Designing a minibinder against SdhE

The target is the FAD assembly factor SdhE from Rhodanobacteraceae: MSELSPEQIRAKRMRWHCRRGTTELERLLGRHLDRLLAAGDSRALDLFEQLLAEEDRDLQRWLLGYETCTVPEYVALIHDLRQPA

The starting minibinder is: SSREARKLRRYLRRFARRHRNDAGAGKRMVAFLKVHAKVLIAQKKANARDPRKVRRIRAQLKVIKKSARRLNRLIRRAERRGGGGGSSSSSQ

Folding the sequences together gives this model.
């Protein structure tokens, strides 16, 4: 009863990992986490969690548009992340 | 070849080597490559005025096409090796 569900624990951990040291990156990642949690798409959430394990330098380059991502698993995700709401 | 195309080719060659006996991983990568190609085609159209970007995107699309063909061959080989033992449990 006082315990968080496994899903709630995962969401809190992923929220923590969205904090990447720059305001714009944190905003993009946090927004996307909110969208995925609302949609309930577990495969998309798994892939996003994998992306969050990448280094800050790579996420910054990909999401702020300085470098095209060459990791096929991430390309559609990064494209969606960069789209306006 | 562009820097992006070289990185992509190296990644996919390493993937194919690591997963040559794993048809499921191969099928998942082929599905990701289909989406990757759609994104690149849309980017090519959006950047039609920039011939250098168009050439870089075309190089990546060529890598994707070649890699998907190689992965499909490896998937077929892996399915045959998995089925060669006479077991009925492989897809159930």
């Amino acid at each position: 009863m006082s315990e968080l569900s496994p899903e709630q624990i995962r969401a809190k951990r992923m929220r923590w990992h969205c904090r990447r040291g720059t305001t714009e990156l944190e905003r993009l990642l946090g927004r996307h986490l909110d969208r995925l949690l609302a949609a309930g798409d577990s495969r998309a959430l798994d892939l996003f969690e994998q992306l969050l394990a990448e280094e800050d330098r790579d996420l910054q380059r990909w999401l702020l548009g300085y470098e095209t991502c060459t990791v096929p698993e991430y390309v559609a995700l990064i494209h969606d992340l960069r789209q306006p709401a | 070849s562009s820097r992006e195309a070289r990185k992509l080719r190296r990644y996919l060659r390493r993937f194919a080597r690591r997963h040559r006996n794993d048809a499921g991983a191969g099928k998942r990568m082929v599905a990701f490559l289909k989406v990757h190609a759609k994104v690149l085609i849309a980017q090519k159209k959006a950047n039609a005025r920039d011939p250098r970007k168009v050439r870089r995107i075309r190089a990546q699309l060529k890598v994707i096409k070649k890699s998907a063909r190689r992965l499909n061959r490896l998937i077929r080989r892996a399915e045959r090796r998995g089925g060669g033992g006479g077991s009925s449990s492989s897809s159930q």

All structures here are computed, and each effect on binding is a judgment drawn from a predicted interface, with nothing measured.

Does E4D/Y11R/L33P make the binder's association with the target less stable? Yes, it is predicted to be far less stable. In the starting design, our template for now, binder E4 rests against target T70, Y11 lies on target V71 and P72 and hydrogen-bonds to E73, and L33 also meets P72. The variant has no reliable bound pose. Losing the aromatic ring could be responsible, as could putting a proline inside the binder's second helix.

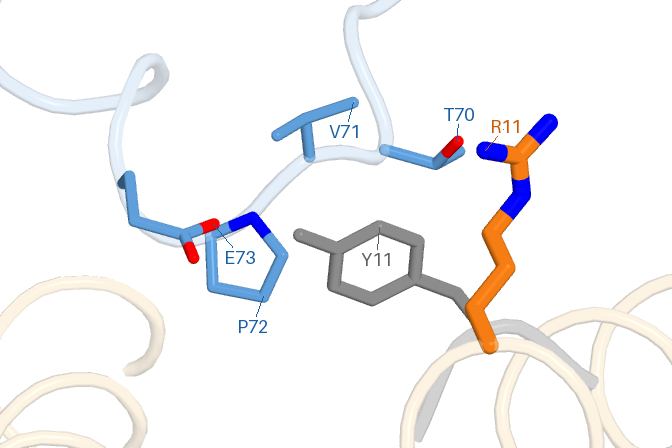
Y11R, overlaid on the template's pose near target V71, P72 and E73, with the old side chain gray, the new one orange and target residues blue. In every panel, a dashed line is a polar contact in that particular model; the text goes by what most predictions agree on, which may be fewer bonds.

Does F32A/V35I hurt or help binding? It hurts badly, according to the prediction. Both positions are on the second helix, where F32 covers target P72 and E73 and V35 sits against target A76. Alanine removes a large ring and isoleucine adds a carbon, but with no dependable model of the new complex, we cannot tell which matters.

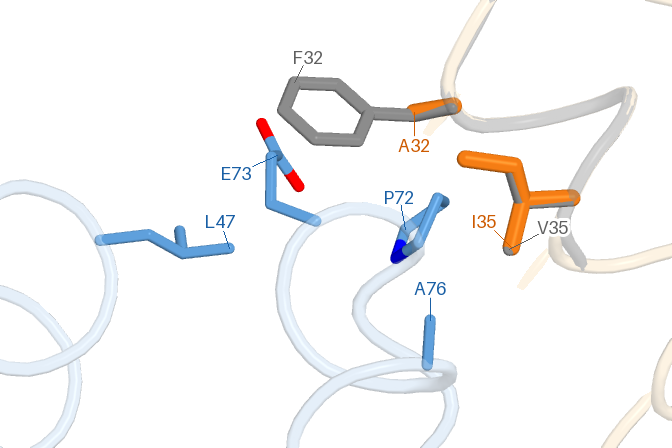
F32A/V35I on the template's pose, with target P72, E73 and A76.

Will the target be bound less tightly after H36I? Yes, far less tightly in the model. Binder H36 nestles against target P72 and V75, and with isoleucine there the binder finds no clear position. Those neighbors are nonpolar, so isoleucine might seem a natural match. The result suggests that histidine's flat shape or polar ring matters more than extra hydrophobicity.

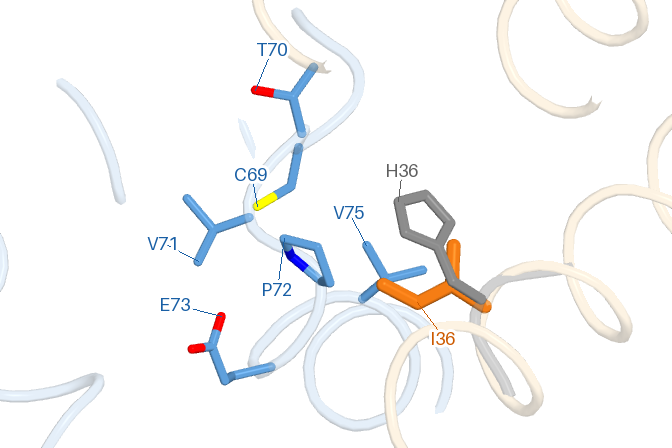
H36I on the template's pose, beside target P72 and V75.

If L8K/F32M/Q43F were made, would binding suffer? Yes, predicted binding would suffer greatly. Binder L8, on the first helix, and F32 both lean on target P72, while Q43 has no lasting contact. The variant's placement is uncertain. A charged lysine seems a poor partner for the nonpolar proline ring, though either of the other substitutions could contribute.

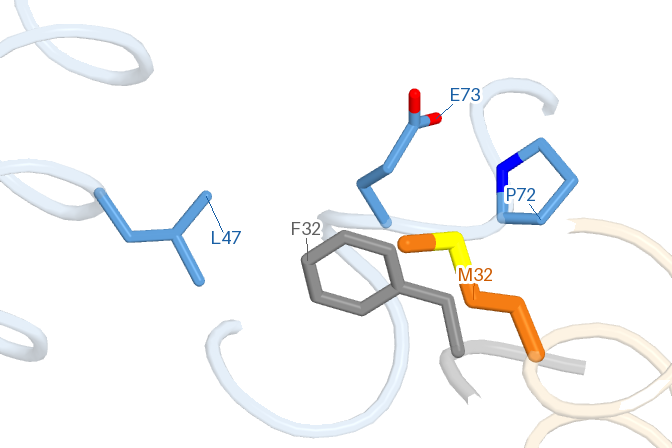
F32M with target L47, P72 and E73.

Does F32A/Q43R/K62R make the association less stable? No, the modelled association becomes far more stable, and this design is the new template. Binder A32 keeps the contact with target P72 but gives up the one with E73. Binder R43 now brushes target G65, E67 and T68, which glutamine did not steadily reach. Position 62, on the third helix, stays off the interface.

A long, positive arginine plausibly suits this loop, with its backbone carbonyls and acidic E67. None of the three substitutions is tested alone, but F32A fared badly alongside V35I, so its company seems to matter.

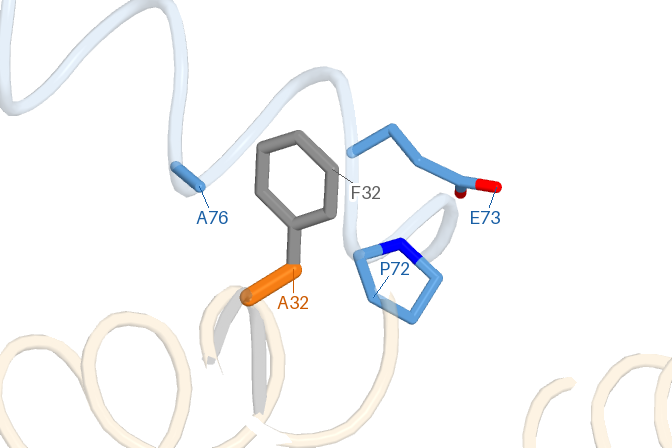
F32A near target P72, E73 and A76, with the old binder laid onto the new pose.

Is L12M/L33A/V35K a help or a hindrance to binding? It is a large hindrance in the prediction. In the template, binder L12 grazes target P72, L33 sits firmly against it, and V35 meets target A76 and H79. No convincing complex emerges for the variant. Shrinking L33 probably uncovers part of the proline, and lysine brings a charge to a nonpolar contact, so there is more than one suspect.

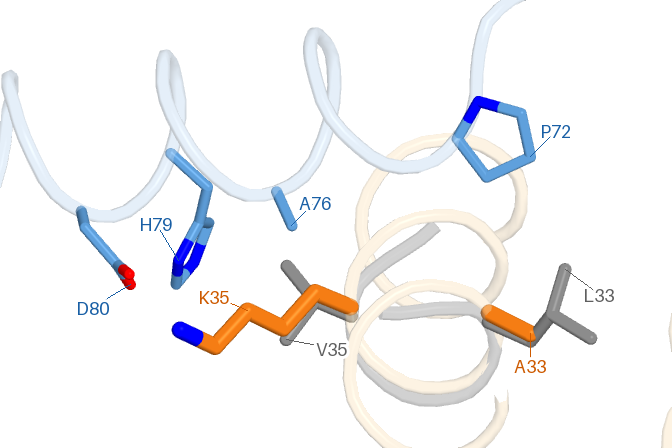
V35K and L33A on the template's pose, with target P72, A76 and H79.

Will the target be held less tightly after V35I? No, it is expected to be held more tightly, and the template takes on I35. Isoleucine touches the same target residues as valine, A76 and H79. It keeps valine's branched, nonpolar character, and its extra carbon probably fills the space better.

The template now contains both F32A and V35I, the pair that did so poorly in the starting design. The only differences from that variant are Q43R and K62R, so one or both change how the pair fares.

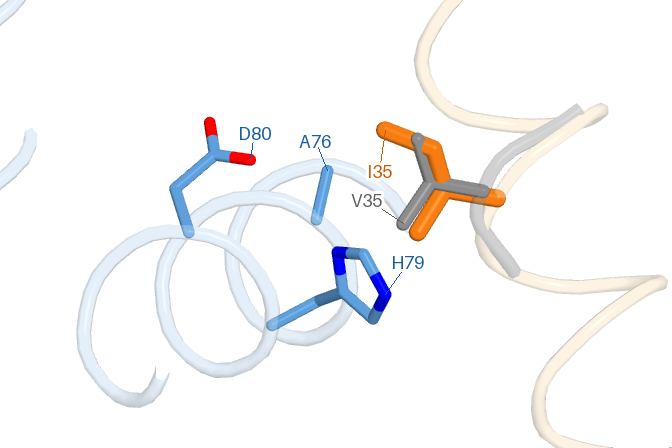
V35I beside target A76, H79 and D80.

Would binding suffer with K7A/A31K/K45R? No, predicted binding would hold about steady, and the template stays as it is. Binder position 7 only skims target T70, whether it is lysine or alanine, and positions 31 and 45 have no steady contact before or after. Binder R43 gains a hydrogen bond to the backbone of target Y66, but that brings no clear overall benefit.

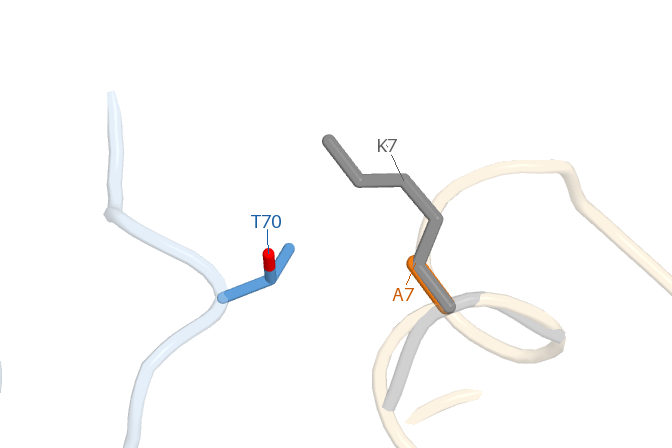
K7A next to target T70.

Does A32I/H36V/V39W make the association less stable? Yes, the computed association is much less stable. These residues run along one face of the second helix: A32 on target P72, H36 on T70, P72 and V75, and V39 on V75 and H79. The variant cannot be placed with any certainty. Replacing histidine with a branched aliphatic residue echoes H36I, and the bulkier side chains at 32 and 39 may add crowding.

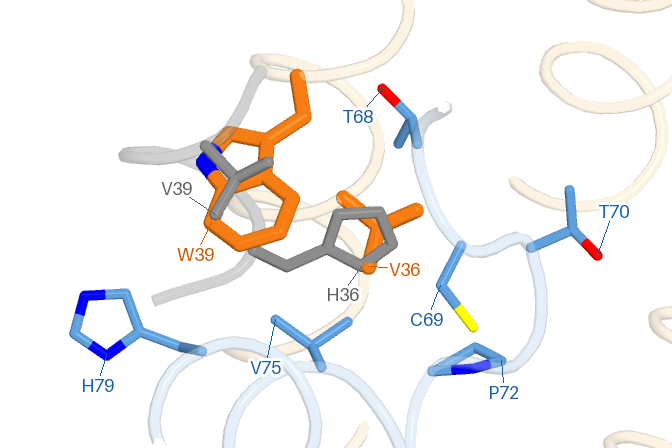
H36V and V39W with target T70, P72, V75 and H79.

Does K7A/G85D help or hurt? It hurts predicted binding, so neither substitution is kept. Binder A7 retains lysine's faint contact with target T70, and position 85, in the binder's tail, has no steady contact either way. K7A was already part of a neutral design, which casts some suspicion on G85D, but the contacts do not explain the loss.

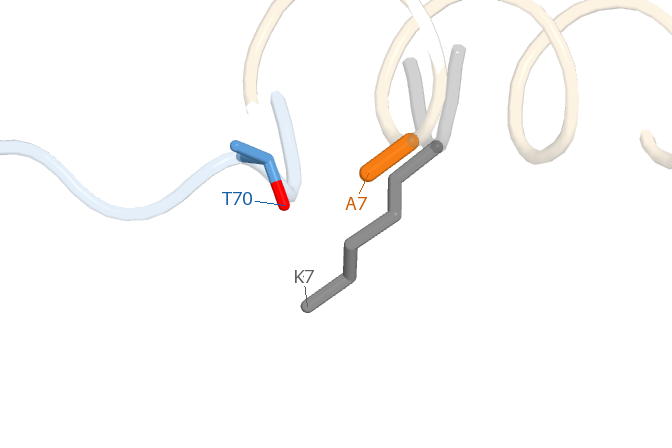
K7A and the nearby target T70.

Will the target be bound less tightly after F15L/A32M/Q60D? Yes, the model has it bound much less tightly. In the template, binder F15 lightly touches target E73, A32 sits on P72, and Q60 makes no lasting contact. The variant settles into no trustworthy pose. Methionine may fit awkwardly at 32, yet the starting design accommodated phenylalanine there, so size alone is an incomplete explanation.

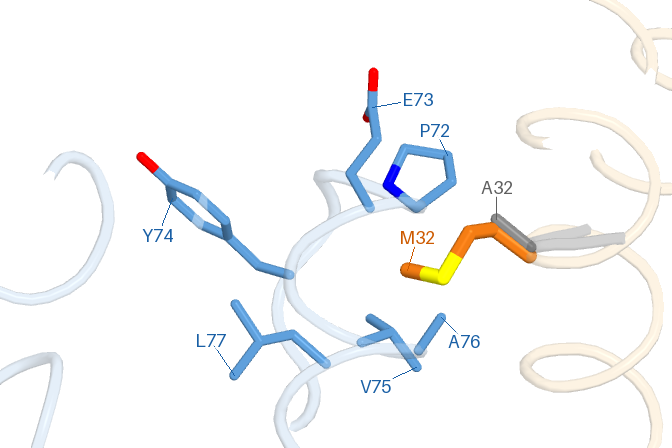
A32M on the template's pose, near target P72, E73 and A76.

If L40Y/R43H were made, would binding suffer? Yes, it is expected to suffer severely. Binder L40 presses against target T68, and binder R43 in the current template hydrogen-bonds to T68 and to the backbone of G65. With both replaced, the binding pose is unresolved. Histidine is probably too short to reproduce arginine's bonds, and tyrosine may be too large for leucine's place.

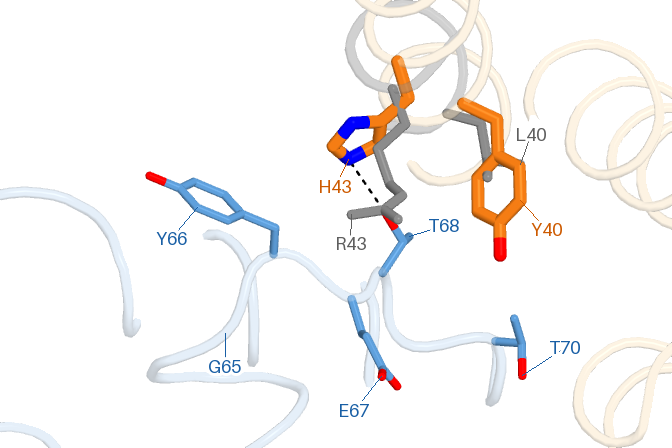
R43H and L40Y beside target G65, E67 and T68.

Does M29K destabilize the association? Yes, by a large margin in the prediction. Binder M29, on the second helix, lies across target P72 and E73, and the lysine variant has no well-defined docking position. One might expect lysine to pair with that glutamate. Instead, the site appears to need an uncharged side chain that can cover the proline.

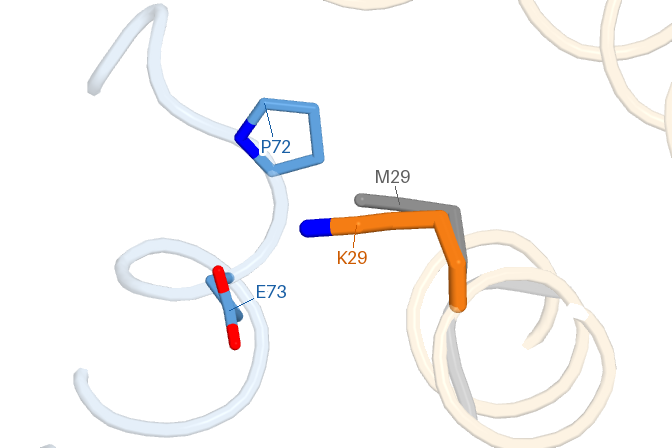
M29K with target P72 and E73.

Does A16V/A31K hurt or help binding? It helps in the model, and both substitutions join the template. Neither position 16, on the first helix, nor 31, on the second, steadily touches the target before or after, so contacts cannot account for the gain. A31K appeared earlier in a neutral design, which hints at A16V, perhaps acting through the binder's own packing. Valine is never tested alone, though.

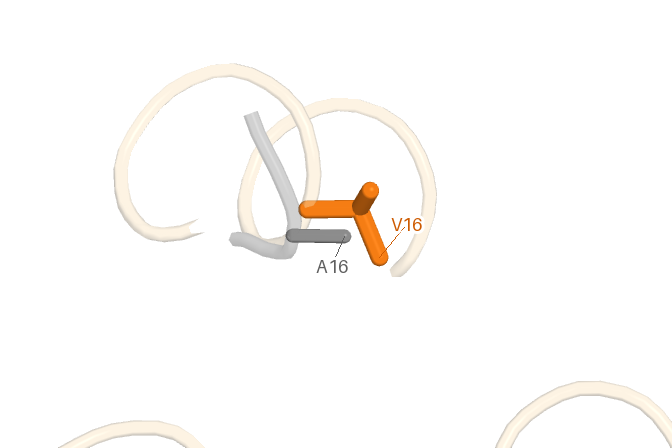
A16V, with no target residue close enough to be drawn.

Will the target be bound less tightly after F15Y/V39T? Yes, predicted binding is far looser. Binder F15 is at the edge of target E73, while V39 sits against target V75 and H79, and the variant yields no credible pose. Each substitution introduces a hydroxyl. Threonine is about valine's size, so if position 39 is responsible, polarity against V75 is the likely problem.

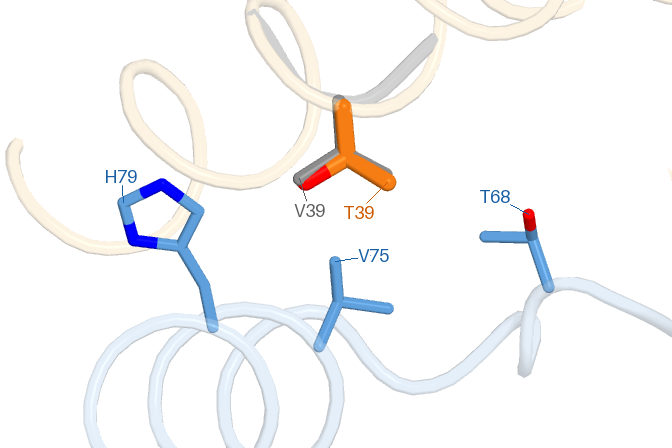
V39T on the template's pose, with target V75 and H79.

Would binding suffer under E4I/A32Q/L33I? Yes, it would drop sharply in the model. Binder E4 normally meets target T70, and A32 and L33 share target P72. Where the variant sits is unclear. Glutamine puts a polar group by the proline, and isoleucine branches closer to the backbone than leucine, so either could spoil the fit, as could the change at position 4.

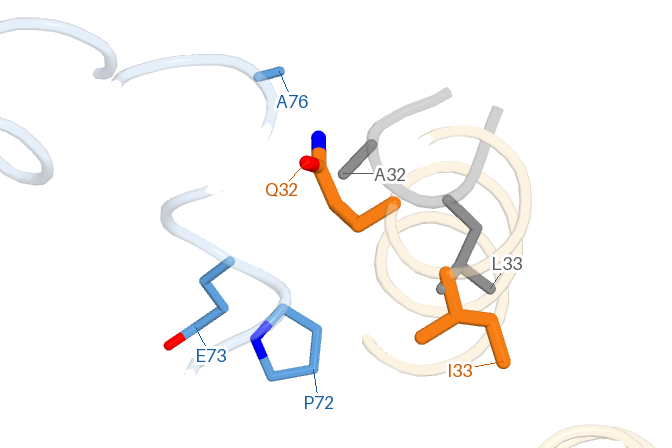
A32Q and L33I near target P72, E73 and A76.

Does L40A make the association less stable? Yes, the predicted association is far weaker. Binder L40 has just one target partner, T68, yet trimming it to alanine leaves no reliable pose. Leucine presumably supplies the reach needed to meet that threonine, and may also support the binder's own fold.

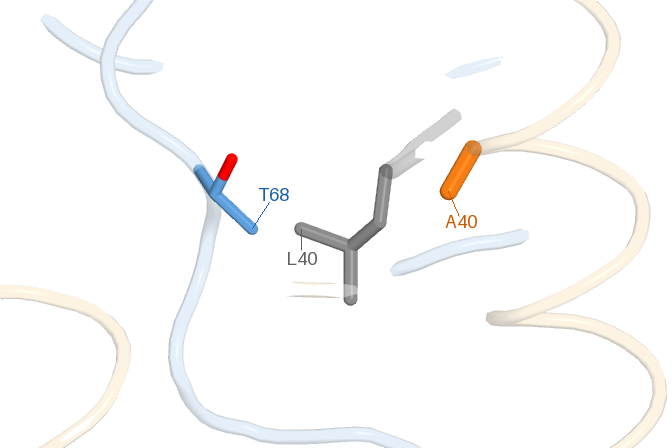
L40A beside target T68.

Does L8N/R43L help or hurt binding? It is computed to hurt a great deal. The template has binder L8 against target P72 and binder R43 hydrogen-bonded to target G65 and T68, whereas the variant has no dependable placement. Asparagine makes a nonpolar contact polar, and leucine's side chain cannot form arginine's hydrogen bonds. Either could be enough.

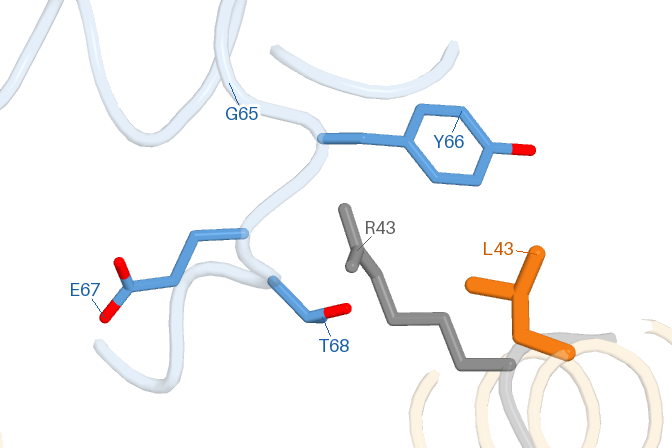
R43L with target G65, Y66, E67 and T68.

The best design overall carries A16V/A31K/F32A/V35I/Q43R/K62R. It has a confidently modelled interface and is predicted to bind far better than the start. Its sequence is: SSREARKLRRYLRRFVRRHRNDAGAGKRMVKALKIHAKVLIARKKANARDPRKVRRIRAQLRVIKKSARRLNRLIRRAERRGGGGGSSSSSQ

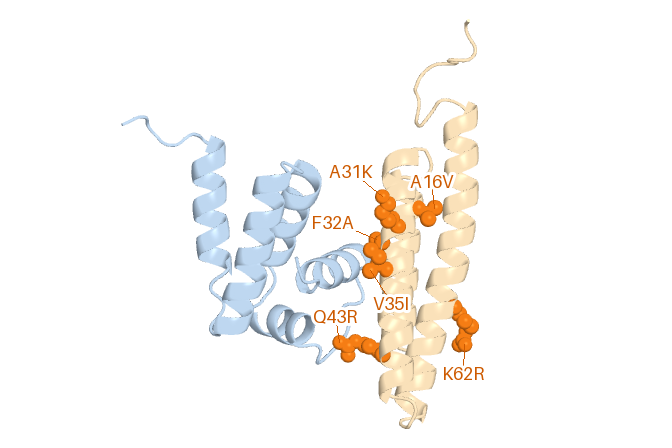
The whole final complex, with the target pale blue, the binder pale orange and the side chains that differ from the start as orange spheres.

The predictions favor a binder that surrounds target P72 with mostly nonpolar side chains. Here those are L8 and Y11 from the first helix and M29, A32, L33 and H36 from the second, with Y11 also hydrogen-bonding to target E73 and E4 resting on target T70. Methionine at 29 and histidine at 36 have the most direct support, since a single substitution at either is very costly. Alanine serves at 32 in the right company.

On the target helix bearing V75, A76 and H79, the models prefer compact, branched nonpolar residues, with isoleucine beating valine at binder position 35 and valine retained at 39. At the target loop from G65 to T68, they favor leucine at binder position 40 and a long hydrogen-bond donor, arginine, at 43, although every test of position 43 includes other changes.

The predictions argue against lysine at 29, isoleucine at 36 and alanine at 40. More tentatively, because the evidence comes from combined substitutions, they discourage new charged or polar groups against target P72 and V75, proline within the second helix, and large aromatic residues at binder positions 39 and 40.